Substitutions in a minibinder against a DinB family protein

The target was a DinB family protein from Planctomycetota, and the sequence used may be just one domain of it.

Target sequence: MSMSTAPAATTPLDHALGIFADTLVWITDAVKDIPDARLAEQPQGNVNHPAWTLSHLNLTAGFLLQLLDETCPDFDPADGAKFGPGSKPVPDLSVHATKETLLRQLTQRHALLDAAIRAKHAAYFDRPSPENLRHFAPTLGRITMFLIASHESYHLGQLMQWRRAAGMTK

The site was mostly helical. It included a largely nonpolar patch around target L59, F63 and L67, a stretch from P77 to G86 rich in proline and glycine, a segment from P130 to F136, and a helix bearing F146, H151 and Y154.

The binder was an 82-residue minibinder with three helices.

Starting binder sequence: MSVEEVLEEAKELKDELIEELMDKEKSLEEQKKALKELRKKLKKLIKEFKKQGLHDIEYQDSMMFPAMYYHILKKQIKKQEQ

Predicted starting complex, target first:
Amino acid sequence: MSMSTAPAATTPLDHALGIFADTLVWITDAVKDIPDARLAEQPQGNVNHPAWTLSHLNLTAGFLLQLLDETCPDFDPADGAKFGPGSKPVPDLSVHATKETLLRQLTQRHALLDAAIRAKHAAYFDRPSPENLRHFAPTLGRITMFLIASHESYHLGQLMQWRRAAGMTK
Amino acid sequence: MSVEEVLEEAKELKDELIEELMDKEKSLEEQKKALKELRKKLKKLIKEFKKQGLHDIEYQDSMMFPAMYYHILKKQIKKQEQ
């Protein structure tokens, strides 16, 4: 009896992972031409600058890894005080890792999330969110969808506005 | 509470949860007690957040972070019980 294999069906989270991969490319391209010395500038009232944005996205990727029962290498809880909501980004590069390090870290966390999400059964994502996150989203799948598709795209939009205010092309 | 007060309390609770998560001086029982009190604060704040009808994505982040840090702290304490 021969065994046949068919391609796995595309799930809603598979489509969101496609957006997640595209968004990483767009974030990387958006910061590639910014001189390192300018990453913490706040032109024309754009408080969230590229160094903060990269740090913040690394923080939320690390959250999602832990929410999905995965280890996040080098996760520092103290980053939430510096790069979480209510932090007040200042034009000070010294509180941030370098652009190269932040991009390498974000790329790694994206890869870990892609692998972790693909490895879980679809039913895993139907689980209720932890009790205190249910006000935000009812299921792990909704939190995951939000963080890999909506949240990063929101911050990419801020980054693109920063580029305009800073006089960058595109 | 005003929107600004809800957001400031969310920031303060987030910072308190981070401090608790990084505290290495407490016994397991002291950690469990602190977790209970932080849960009460978080529940109250979520209720205020919902009452204000805060819909902007940055406001959602403001409540997501304390809830996520609470989740991480709870998992850390449960690991120590094993």

Its third helix supplied most of the interface, while the first lay along the target's P77 to G86 stretch and the second met target E131, N132 and H135. All structures and outcomes here were computed, and none was measured. Each candidate was made from the best design so far, called the template, and compared with it.

The first candidate combined L21F, M64L and F65Y, and its predicted engagement of the target waned. Binder F65, on the third helix, had nestled among target H56, L59, T60, F63, G84 and P85. Tyrosine kept much of that setting and hydrogen-bonded to T60, but a hydroxyl is costly to bury. Nearby, binder L64 retained target F136 and lost L147, which the longer methionine had reached. On the first helix, F21 touched target P77 as leucine had, while its neighbour M22 lost target A78. Any of these changes could have been responsible, and the starting design remained the template.

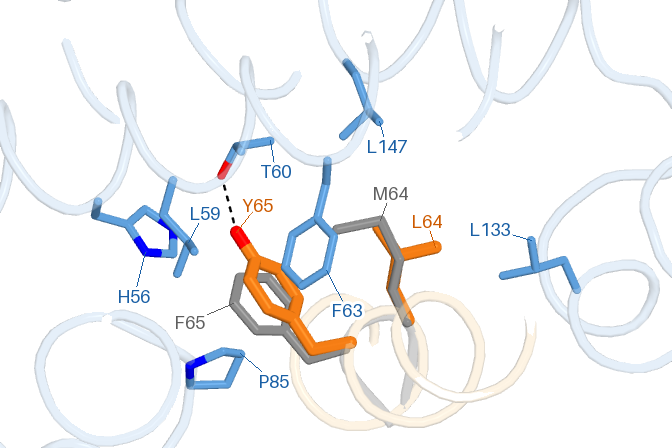
F65Y and M64L near target H56, T60, F63 and L147, with old side chains gray, new ones orange and target residues blue. These views use one predicted model apiece and draw its polar contacts as dashes; the text follows the consensus of the predictions, so the two can differ.

Following D61E, the complex showed improved binding in the prediction. Aspartate at this third-helix position had rested against target P85 and hydrogen-bonded to H151. Glutamate kept both contacts and added a hydrogen bond to target H56. Its extra methylene probably let the carboxylate span the two histidines, a gain in reach with no change in charge. This candidate became the template.

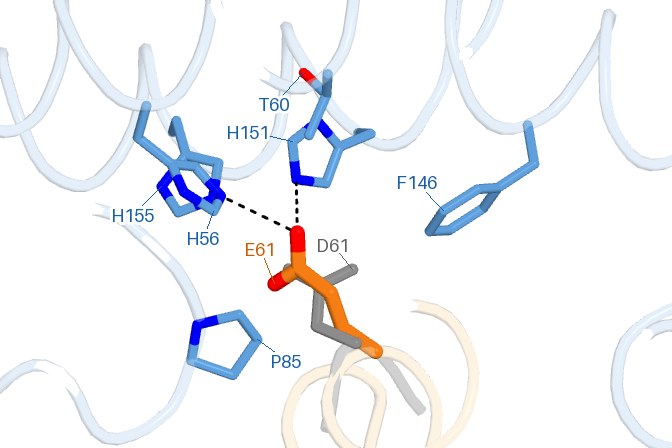
D61E with target H56, P85 and H151.

With D15Y, the binder was expected to bind about as strongly as the template. Aspartate on the first helix had only grazed target A81, whereas tyrosine lay against it. An alanine offers a ring little surface, which may be why the closer contact made no clear difference. The substitution was not kept.

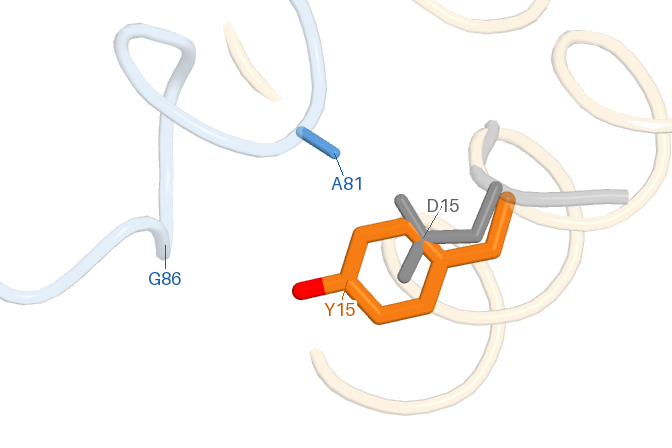
D15Y beside target A81 and G86.

Together, K14M, M68I and I72L left the modelled hold on the target tighter. On the first helix, M14 gave up the lysine's hydrogen bond to the backbone of target G80 and merely brushed G80 and P85. On the third, I68 kept the methionine's contacts with target F63 and L67 and also reached L133, while L72 met F63 and Q66 as isoleucine had. Elsewhere, binder K43 settled against target E131, and binder M64 against F146. Isoleucine is less flexible than methionine and leucine suits a helix well, so a better fit around target F63 was plausible, though no single substitution could be credited. All three entered the template.

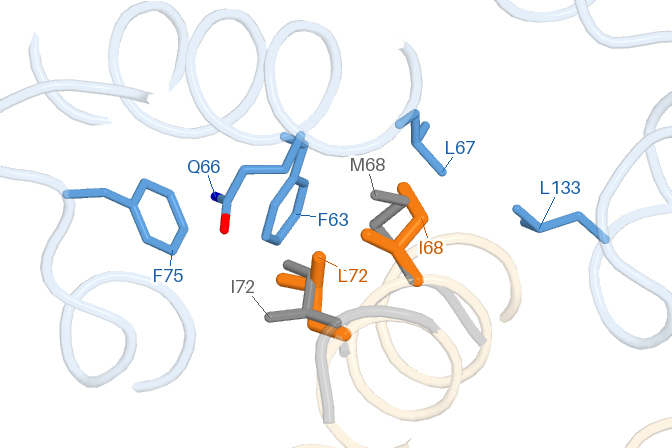
M68I and I72L with target F63, Q66, L67 and L133.

Predicted engagement by the M63L variant persisted essentially unchanged. Both side chains at this third-helix position leaned on target H135, suggesting that either nonpolar residue could cover the histidine. The template kept methionine.

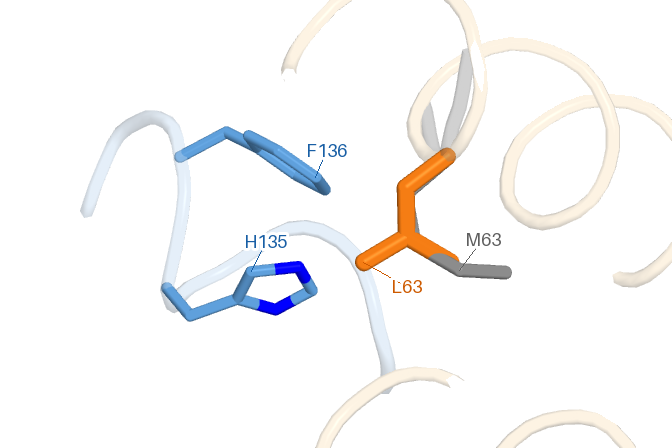
M63L next to target H135 and F136.

After I57M, the complex showed about the same computed binding. Isoleucine, early in the third helix, had touched target F146 and Y154, and methionine extended to S150 and H151 as well. The cost of ordering a more flexible chain may have offset the wider contact, and I57 stayed.

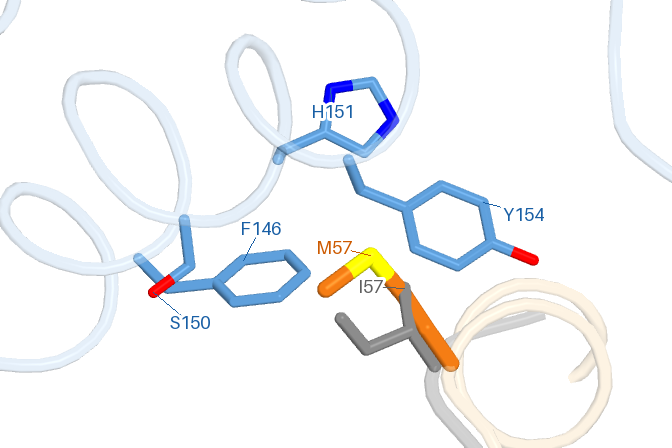
I57M among target F146, S150, H151 and Y154.

Edited by M14K, I68M and L72A, the binder was predicted to bind less strongly. K14 recovered its hydrogen bond to the backbone of target G80, but M68 lost target L67, and A72 made no lasting contact where leucine had met F63 and Q66. Binder F65 also slipped away from target H56 and G84. Thinner nonpolar coverage around target F63 was a likely cause, although the alanine's effect could not be separated from that of the two reversions. The template was unchanged.

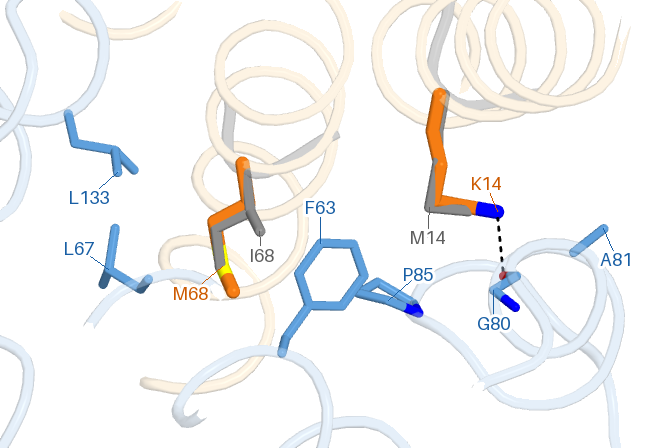
I68M and M14K with target F63, L67, G80 and L133.

The combination of L21F, Q60R and E61Y left the predicted hold far looser. Binder F21 again simply touched target P77, and R60 stayed against target F136 while adding a hydrogen bond to its backbone. Y61 lay against target P85, F146 and H151 and hydrogen-bonded to H151, but the glutamate's bond to H56 was gone. Binder E58 also lost its packing against target Y154 and its hydrogen bond to Q158. A bulky ring in place of the bridging carboxylate may have disturbed this end of the third helix, though the other substitutions could have contributed. None was kept.

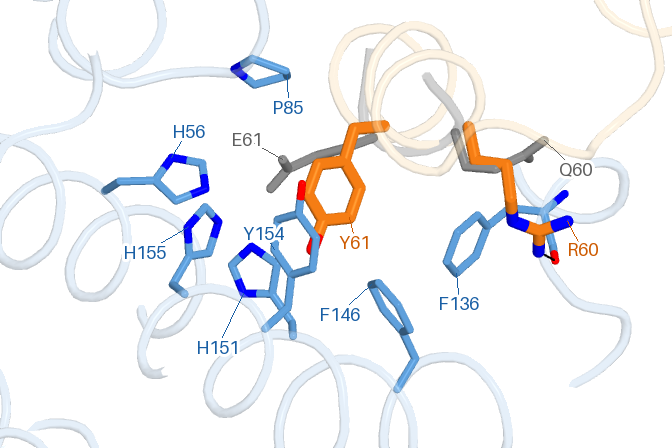
E61Y and Q60R with target H56, F136, F146 and H151.

Engagement by the candidate carrying K43R, M63L and I68H waned in the model. On the second helix, R43 preserved the salt bridge to target E131 and the hydrogen bond to N132, but lacked the lysine's packing against E131. Binder L63 still met target H135. H68 touched target F63 and L67 and hydrogen-bonded to Q66, yet lost L133. Binder F65 lost target H56 and G84, and binder Y69 shifted from F63 toward F75. Since M63L alone had been neutral, suspicion fell on the other two, particularly the polar histidine in a nonpolar patch. The template stood.

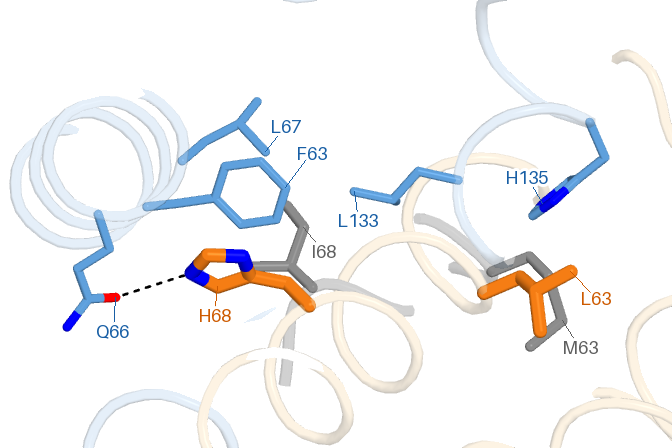
I68H and M63L with target F63, Q66, L67, L133 and H135.

Following K43Q, I57M and H71F, predicted binding was about the same. Binder Q43 traded the salt bridge for a hydrogen bond to target E131 and kept the one to N132. M57 added target S150 to its aromatic partners, and F71, on the third helix, added target L67 to the histidine's contact with P130. Either the effects were all small or they cancelled, and none of the substitutions was adopted.

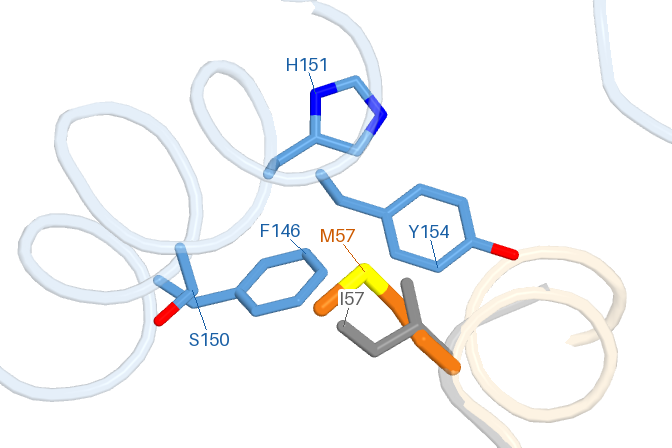
I57M against target F146, S150, H151 and Y154.

Given Q60I, the binder was expected to bind roughly as strongly as before. Glutamine on the third helix had lain against target F136, which the shorter, branched isoleucine hardly reached. Other contacts were reshuffled: binder F49 met F136, binder D56 took over from E58 in hydrogen-bonding to target Y154, and E58 bonded to target N48. These shifts may have compensated for the loss. Q60 was retained.

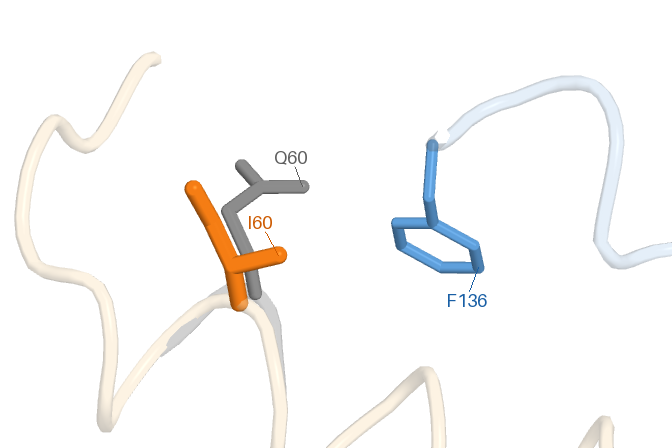
Q60I beside target F136.

K43Q by itself left the computed hold much as it was. Lysine had formed a salt bridge with target E131 and a hydrogen bond with N132, whereas glutamine only hydrogen-bonded to E131. Salt bridges near solvent often yield little because water competes for both charges, and binder R39, which also paired with E131 in the template, may have sufficed. Lysine stayed.

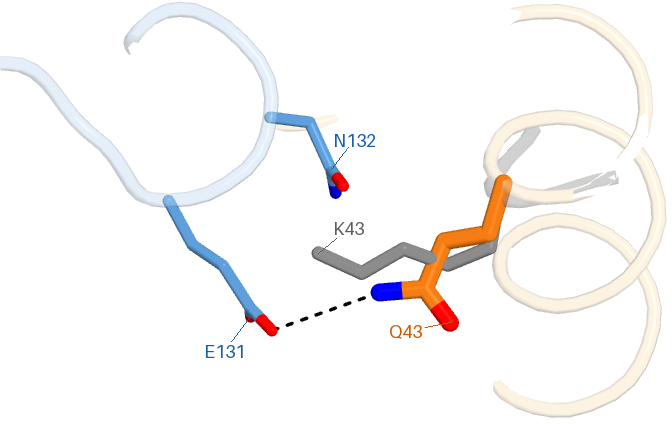
K43Q with target E131 and N132.

Modelled engagement by the Q52H variant remained about level. Neither side chain at this second-helix position had a stable contact with the target, so there was presumably little to gain or lose. The template kept glutamine.

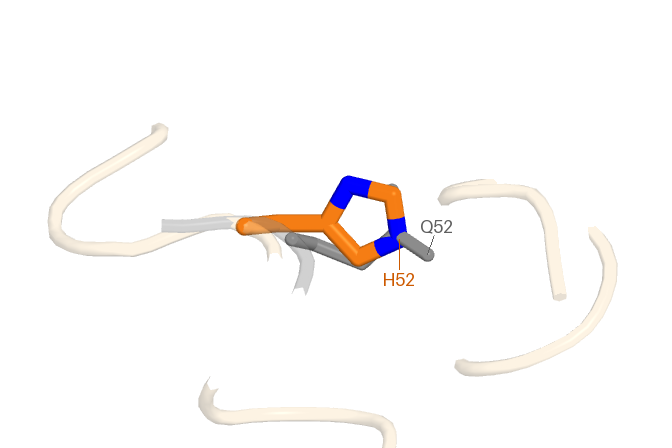
Q52H, with no target residue close enough to be drawn.

After D15Y, Q76K and Q80A, the complex showed essentially unchanged predicted binding. Binder Y15 again rested on target A81, and binder positions 76 and 80, late in the third helix, made no consistent contact before or after. Binder K11 came close to the like charge of target K88, with no evident net penalty. These substitutions were not carried forward.

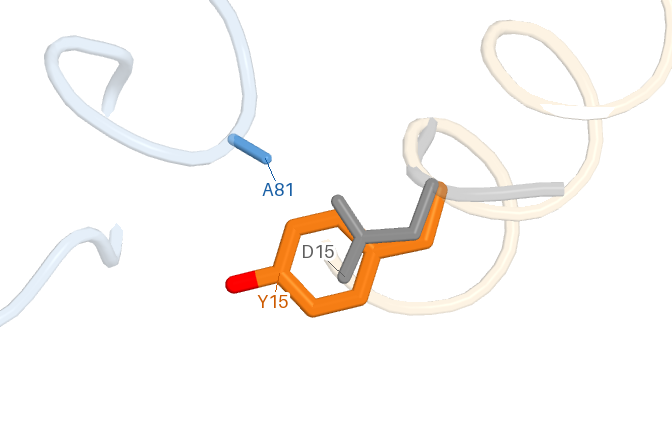
D15Y next to target A81.

With H71F alone, the binder was predicted to bind about as strongly as the template. Phenylalanine kept the histidine's contact with target P130 and added L67. Binder I68 already covered that leucine, so more contact there may have offered little. Histidine was retained.

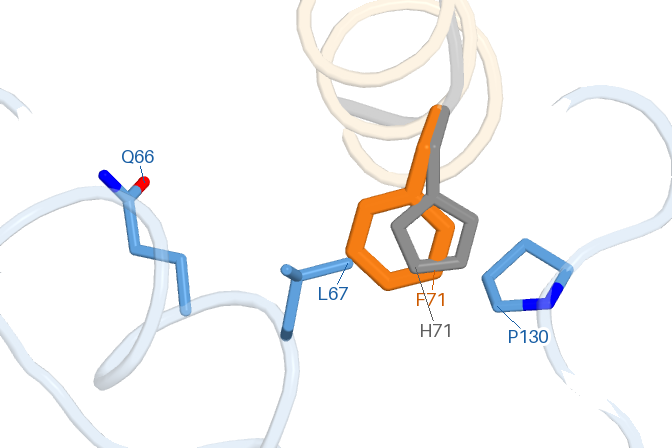
H71F with target Q66, L67 and P130.

The best design overall carried K14M, D61E, M68I and I72L. It was predicted to bind far better than the starting design, and its interface was modelled with confidence.

Final binder sequence: MSVEEVLEEAKELMDELIEELMDKEKSLEEQKKALKELRKKLKKLIKEFKKQGLHDIEYQESMMFPAIYYHLLKKQIKKQEQ

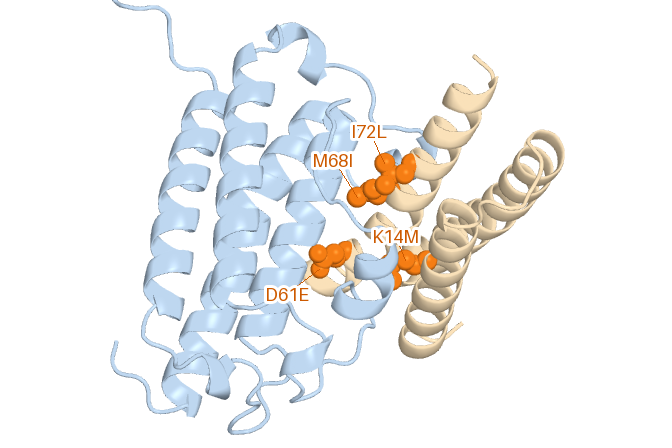
The whole final complex, with the target pale blue, the binder pale orange and the side chains that differ from the start as orange spheres.

For this target, the predictions favored an interface carried by the binder's third helix. The clearest preference was for glutamate at binder position 61, long enough to join target H56 and H151. Around target F63, they favored nonpolar side chains, with F65 in its pocket and I68 and L72 alongside, the latter two having arrived together with M14. Binder M64 covered target L133, F136 and F146. Binder Y69 bonded to the backbone of target P77 and G80, and binder E58, R39 and K75 made polar links to target Y154, E131 and D69, though these four were never varied.

The predictions disfavored combinations that placed tyrosine at binder position 61 or 65, histidine at 68 or alanine at 72, so these are choices to avoid, with the caveat that none was tested alone. Extra contacts from binder positions 15, 57 and 71 brought no clear predicted gain, and positions 43, 60 and 63 tolerated glutamine, isoleucine and leucine respectively. Overall, the models favored close nonpolar packing around target F63 and a well-placed carboxylate between target H56 and H151.